A helical binder that settles onto a surface of strands and loops has to make up for the water it displaces. Nonpolar side chains need to fit closely, and any charge or backbone polar group that becomes buried needs a partner. That was the problem posed here by the transcriptional activator HlyU from Pararhizobium, and the starting point was a minibinder of 73 residues.

The target sequence, which may be a single domain of the protein: MISFLKKMFGGSEGGEPEAKSGGEAAGSENYRDCTIVATPMRADSQWRLAGRITKQIDGETVERAFIRADLFASKDEAASFSLSKGRQIIDQNPALFAPGSNENV

The starting binder: SERMKIKRIVKKLMEIMKKYNMSKHLIDQIDELGKDPKLSLKTLANIIEWIIKLAKNPKMKKELKELKKEAES

Predicted starting complex, target first:
């Protein structure tokens, strides 16, 4: 559990992501060749797991947004799990940014 | 009924996302969210707004804003 809390406080200082892709940034981290930004979504009194993953490919920033059904009582908790889910998506999808993926996000 | 309206709006949202070539991963996640029996029109409108902020195409943004109004009406 120590890594996701420290990454929320320590990793965020490495670069405040721009909110150009939607959602308010609530934490970020670098993971492998990617940047993960947590953008939890308010859902009534709870916060929904959501974020985006970006990678530089040939000098271009490519972005993949994600959202899940998971709900959390606090924004910070949702942000932590959004970063964790981002790492899981990167690990489980080696073709996430492959040519032929949808690029118009 | 509210459930029928929600299903119709989710379907329209996914059609717009496909039309403008948004990520298949994201479209599949919207499909999954649309199956949540606790999804409300208020939450759906917030999801559409979240997609509007992701969209880069002005025509896509316009279509999404009209759909958001439908969810709010």
């Amino acid at each position: 559990m120590i890594s996701f809390l420290k990454k929320m406080f320590g990793g965020s200082e490495g670069g405040e992501p721009e909110a150009k892709s939607g959602g308010e940034a609530a934490g970020s981290e670098n993971y492998r060749d990617c940047t993960i930004v947590a953008t939890p979504m308010r859902a009534d009194s709870q916060w929904r797991l959501a974020g985006r993953i970006t990678k530089q490919i040939d000098g271009e920033t490519v972005e993949r947004a994600f959202i899940r059904a998971d709900l959390f009582a606090s924004k910070d908790e949702a942000a932590s799990f959004s970063l964790s889910k981002g790492r899981q998506i990167i690990d489980q999808n080696p073709a996430l940014f492959a040519p032929g993926s949808n690029e118009n996000v | 009924s509210e459930r029928m309206k929600i299903k119709r709006i989710v379907k329209k949202l996914m059609e717009i996302m496909k039309k403008y070539n948004m990520s298949k991963h994201l479209i599949d996640q919207i499909d999954e969210l649309g199956k949540d029996p606790k999804l409300s029109l208020k939450t759906l409108a917030n999801i559409i707004e979240w997609i509007i902020k992701l969209a880069k195409n002005p025509k896509m943004k316009k279509e999404l804003k009209e759909l958001k109004k439908e969810a709010e009406s």

All structures and binding outcomes described here came from a predictive model, and none was measured. The model could not place the starting binder on the target with confidence, so it served as the current lead with no defined contacts.

The first design changed W to F at position 50, in the binder's third helix, where the tryptophan had no identifiable partner. For this variant, binding was expected to be on par with the current lead's. Its placement stayed uncertain, so there was no structural basis for comparing the two aromatic rings. W50 was retained.

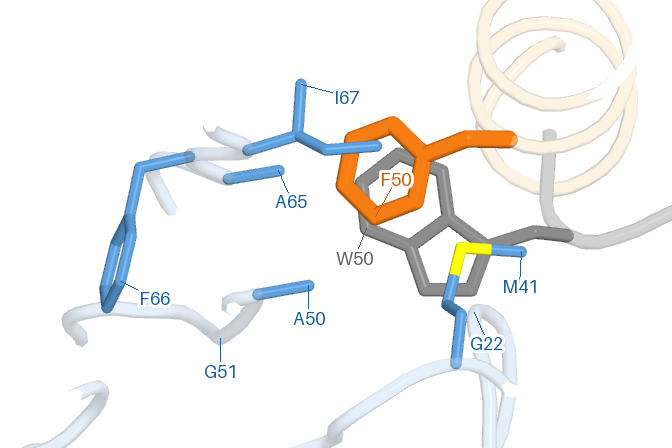
W to F at position 50, with the old side chain in gray, the new one in orange and target residues, including M41, F66 and I67, in blue. Dashes in these pictures mark polar contacts in a single prediction; some don't hold up in repeat predictions, and the text doesn't count them.

The next design changed L to S at position 54, one turn along the same helix and also without known contacts. The predicted effect on binding was unfavorable. Again no reliable pose emerged. Serine offers less nonpolar surface than leucine and favors helices less, but no contacts were available to support either explanation. L54 stayed.

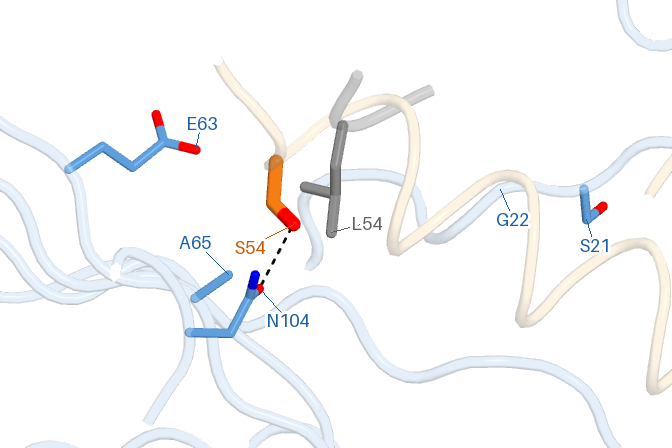
L to S at position 54, near target S21, G22, E63 and A65.

A change of I to E at position 47 put an acid in place of another third-helix hydrophobic residue with no assigned partner. With it in place, the binder was predicted to underperform the current lead. This variant could not be placed reliably either, which left the loss unexplained, and I47 was kept.

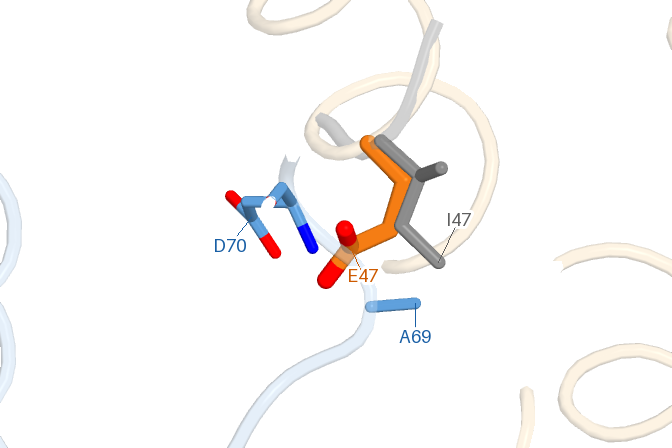
I to E at position 47, with the old binder laid onto the new pose beside target A69 and D70.

Two mutations then came together in the second helix, K to N at position 24 and Q to N at position 29. Neither old residue had an established contact. Predicted affinity turned out far higher, and the binder now took up a defined position. Its N29 packed against target I67 and hydrogen bonded to that residue's backbone, while its N24 only grazed target N102.

Asparagine is one methylene shorter than glutamine, and may have held its amide at a better distance from the strand backbone. Removing the lysine's charge could also have helped, and the mutations were never separated, so the credit belonged to the pair. Both were carried forward in the new lead.

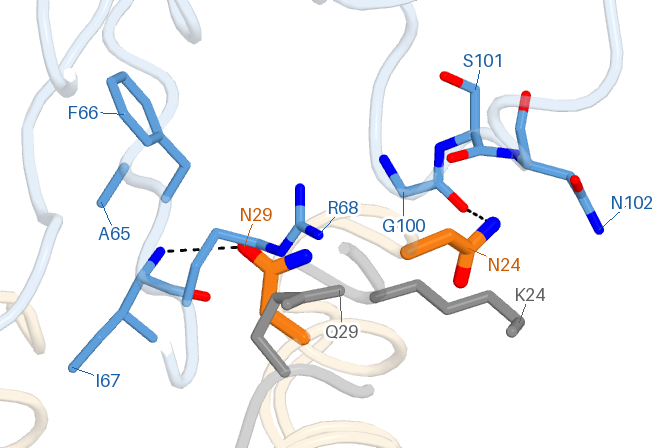
Q to N at position 29 and K to N at position 24, with target residues including I67, R68, S101 and N102.

The following design changed L to R at both positions 33 and 54. In the current lead, second-helix L33 rested against target R48, I67 and A69, and L54 lay against target S21 and A65. Binding was expected to be far weaker than the lead's, and the defined pose disappeared. Long cationic side chains probably suited these packing sites poorly, although this design alone could not apportion the damage. Neither was kept.

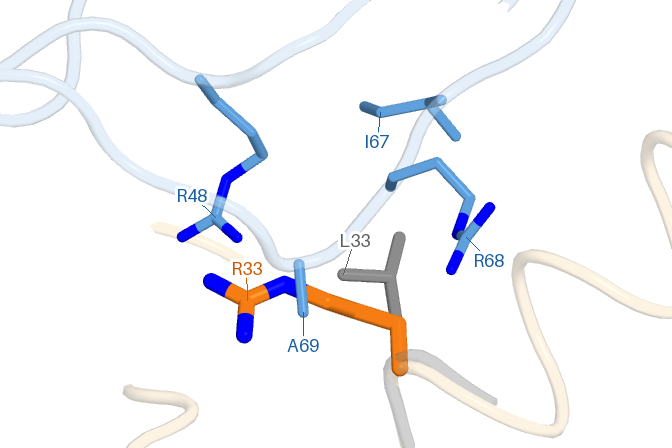
L to R at position 33, with the variant laid onto the earlier pose near target R48, I67, R68 and A69.

A change of L to F at position 54 placed an aromatic ring where leucine had met target S21 and A65. The computed verdict on binding was unfavorable. The binder's F54 still touched target A65 but no longer reached S21. Hydrophobic character alone thus seemed insufficient, and a rigid, flat ring may have fitted these small residues less well than a branched chain. The lead kept its leucine.

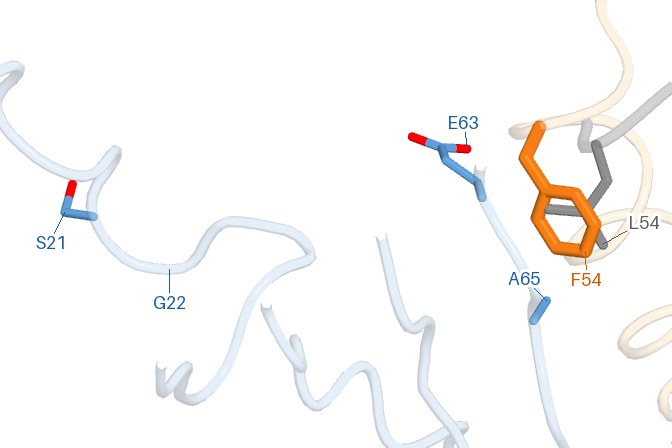
L to F at position 54, beside target S21, G22, E63 and A65.

Next, L to V at position 33 shortened the side chain that contacted target R48, I67 and A69. With valine in place, the modelled binder underperformed the current lead. V33 kept target R48 and A69 but lost I67. Elsewhere, binder D36 gained a salt bridge to target R48, while H25 left target I89, N29 lost its hydrogen bond to the target I67 backbone, and K42 lost its salt bridge to target D44. Leucine's extra reach plausibly helped seat the helix for those other contacts. The mutation was dropped.

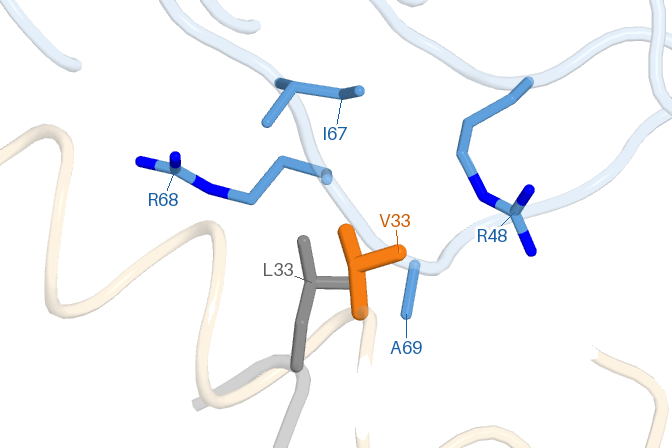
L to V at position 33, with target R48, I67, R68 and A69.

Another design combined L to E at position 33 with W to M at position 50. Binder L33 had covered target R48, I67 and A69. W50 had spread across target G22, M41, A65, F66 and I67, with a hydrogen bond to the G22 backbone. Predicted affinity came out far lower, and no dependable pose remained. Methionine lacks the indole's broad face and its hydrogen bond donor, while glutamate brings charge to a largely nonpolar contact, so either could have contributed. The lead was unchanged.

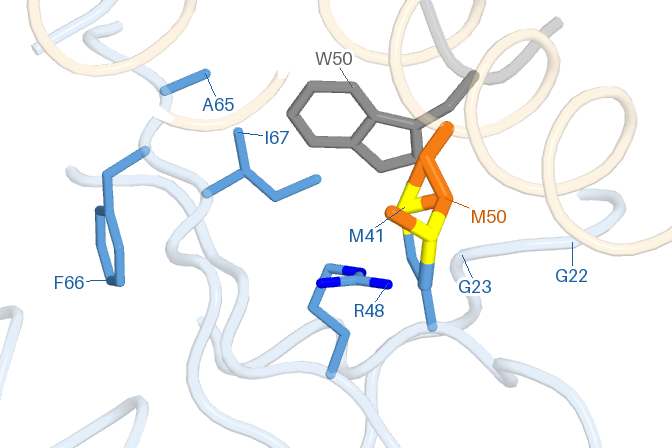
W to M at position 50, among target residues including G22, M41, A65, F66 and I67.

Near the start of the second helix, H to Y at position 25 was paired with L to N at position 26. The histidine had leaned on target I89 and L96, and the leucine on target A65. For this variant, the expectation was much weaker binding than the current lead's. The model no longer settled on a placement. Tyrosine may have been too long for the histidine's space, or asparagine too polar for the leucine's, but the effects could not be told apart. Both were discarded.

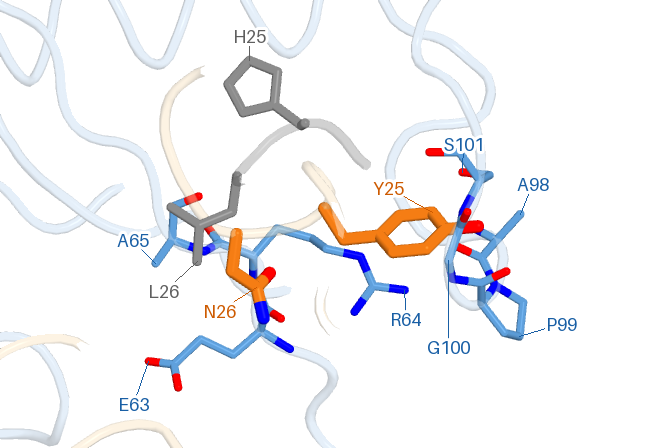
H to Y at position 25 and L to N at position 26, with the variant laid onto the earlier pose near target R64, A65, P99 and G100.

The change of L to E at position 33 was then made alone, replacing the leucine that lay against target R48, I67 and A69. Its predicted effect on binding was strongly unfavorable. E33 found no stable partner, even with an arginine near its former site, and the binder moved. Binder I27 now met target L96, K38 formed a salt bridge with target D70, and T43 packed against target R48. In exchange, H25 lost target I89, I47 lost target M41 and W50 lost target G22. The cost of stripping water from a carboxylate probably disfavored the earlier arrangement, and L33 stayed.

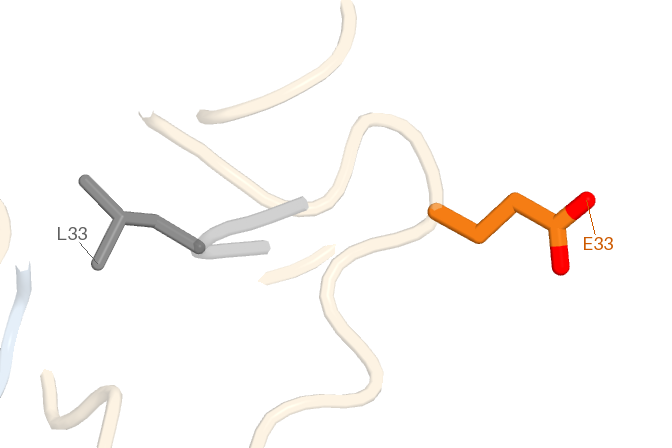
L to E at position 33, with the old binder laid onto the new pose and no target residue close enough to draw.

The opposite charge was also tried alone, as L to R at position 33, at the same contact with target R48, I67 and A69. With arginine there, the binder was predicted to fall far short of the current lead, and it had no trustworthy pose. This mutation was therefore enough to cause a large loss without any change at position 54. Repulsion from target R48 may have played a part, but the results with glutamate and valine suggested a broader need for a nonpolar side chain of suitable length. Arginine was not adopted.

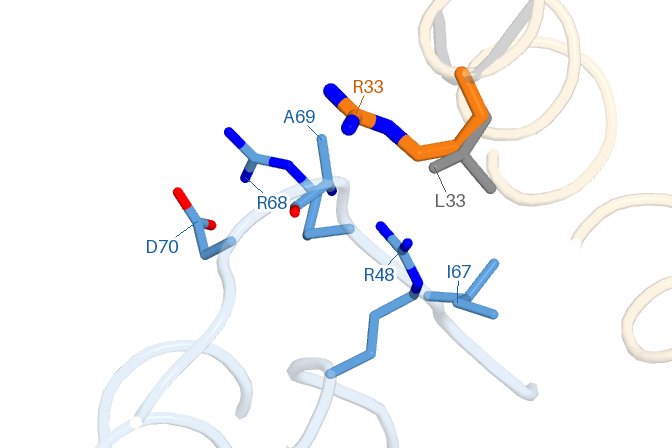
L to R at position 33, with the variant laid onto the earlier pose beside target R48, I67, A69 and D70.

A further design joined L to V at position 33 with L to Y at position 54. The first leucine had touched target R48, I67 and A69, and the second target S21 and A65. Computed affinity turned out far lower. In a shifted pose, V33 contacted target R48 and A69, and Y54 contacted target E63 and A65. Binder S23 picked up target E103 and a hydrogen bond to the target N104 backbone, and H25 traded target I89 for V105. The hydrogen bond from N29 to target I67 and the salt bridge from K42 to target D44 were lost.

Valine alone had cost less, so the bulky tyrosine probably added to the harm, in keeping with the phenylalanine result at position 54. Neither mutation went forward.

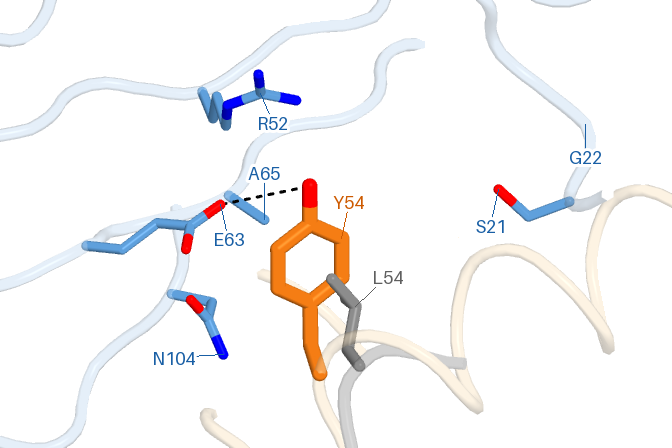
L to Y at position 54, with target residues including S21, R52, E63 and A65.

The next pair was L to F at position 33 and W to H at position 50. Both old residues had packed against target I67, with L33 extending to target R48 and A69, and W50 to target G22, M41, A65 and F66. Binding was expected to be far weaker than the current lead's, and the complex lost its defined geometry. Phenylalanine might have crowded its site, and histidine might have covered too little nonpolar surface. Neither was tested alone, and both were set aside.

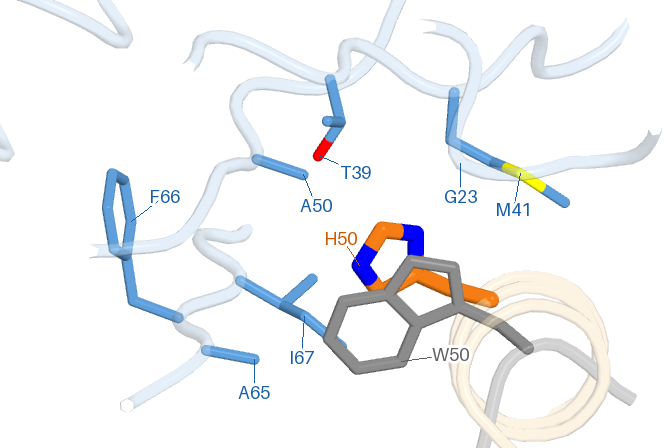
W to H at position 50, near target T39, M41, A65, F66 and I67.

In the third helix, T to D at position 43 replaced a threonine that made only glancing contact with target R48. The predicted effect on binding was favorable. Binder D43 formed a salt bridge with that arginine, which was the likely source of the gain. Unlike the acid at position 33, this one could reach the guanidinium group without sacrificing a well-packed hydrophobic residue. D43 joined N24 and N29 in the current lead.

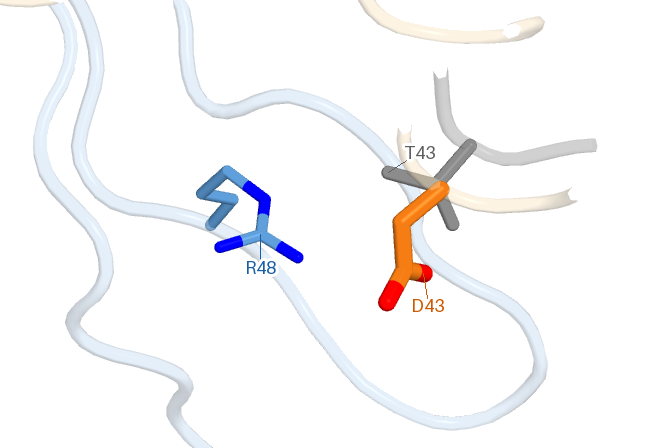
T to D at position 43, beside target R48.

On that background, L to F at position 26 was combined with L to I at position 39. Binder L26 now lay against target A65 and F66, while L39, in a loop, just brushed target R48. With both mutations in place, the binder was predicted to underperform the current lead. The pose changed, taking F26 to target N104 and V105 and leaving I39 without a lasting contact. Binder N29 exchanged its backbone partner, target I67, for V105 and packed against target R68. S23 hydrogen bonded to the target N104 backbone, and H25 lost target I89 and L96. The larger ring may have displaced the helix, though a role for the loop mutation could not be excluded. Neither was retained.

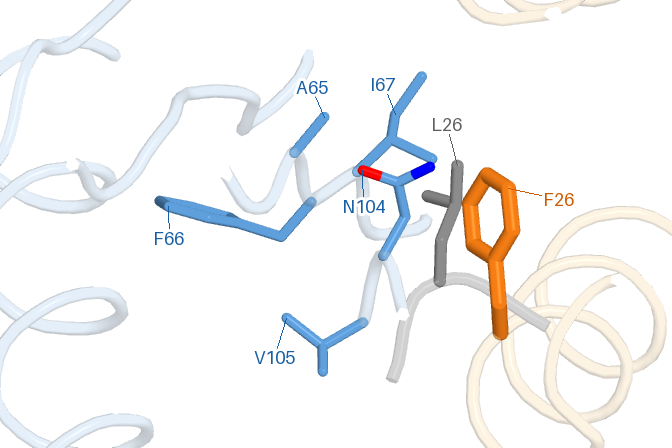
L to F at position 26, with target A65, F66, I67, N104 and V105.

Another design changed K to A at position 18 and L to I at position 26. The first-helix lysine had no persistent contact with the target, whereas the leucine sat on target A65 and F66. Predicted affinity turned out far lower. Neither A18 nor I26 held a contact, and as the binder shifted, H25 lost target I89 and L96 and N29 lost its hydrogen bond to target I67. Isoleucine branches closer to the backbone and may have spoiled the fit, but an indirect effect of removing the lysine remained possible. Both mutations were rejected.

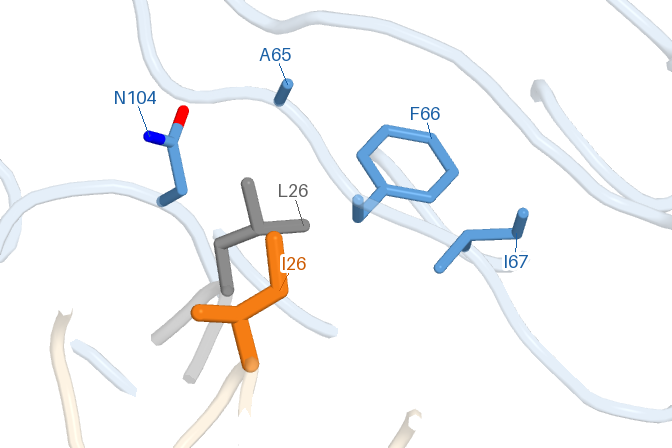
L to I at position 26, near target A65, F66, I67 and N104.

The best design overall carried K to N at position 24, Q to N at position 29 and T to D at position 43. It was predicted to bind far better than the starting binder, with a confidently modelled interface.

Its sequence: SERMKIKRIVKKLMEIMKKYNMSNHLIDNIDELGKDPKLSLKDLANIIEWIIKLAKNPKMKKELKELKKEAES

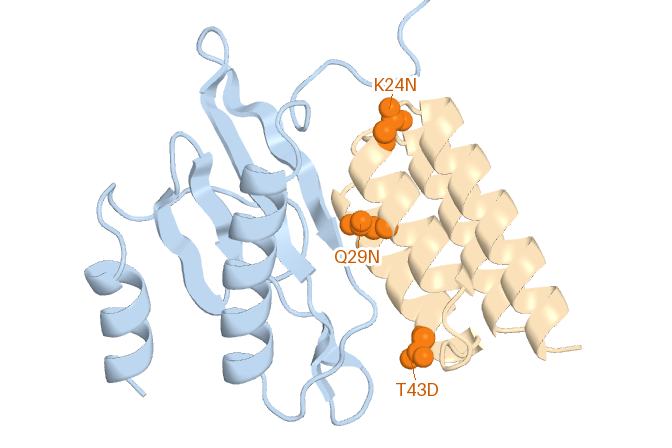
The whole final complex, with the target in pale blue, the binder in pale orange and the side chains that differ from the start as orange spheres.

The predictions favored a binder that covered the target's A65, F66 and I67 strand and its surroundings with closely fitted nonpolar side chains. That meant leucine at binder positions 26, 33 and 54, with W50 lying across the strand and joining I47 on target M41. The evidence for leucine was firmest at positions 33 and 54, where single mutations were tested in a defined pose. Support for L26, for W50, and for H25 against target I89 and L96 rested on their contacts and on paired mutations.

Around that patch, the predictions favored polar residues with specific partners: binder N29 on the backbone of target I67, accompanied by N24 beside target S101, and binder K42 and D43 in salt bridges with target D44 and R48, respectively. They disfavored either charge or a shorter side chain at position 33, aromatic bulk at position 54, and every combination that replaced L26. New contacts elsewhere never made up for a pose that pulled binder H25 off target I89 or broke the hydrogen bond from N29 to the target strand.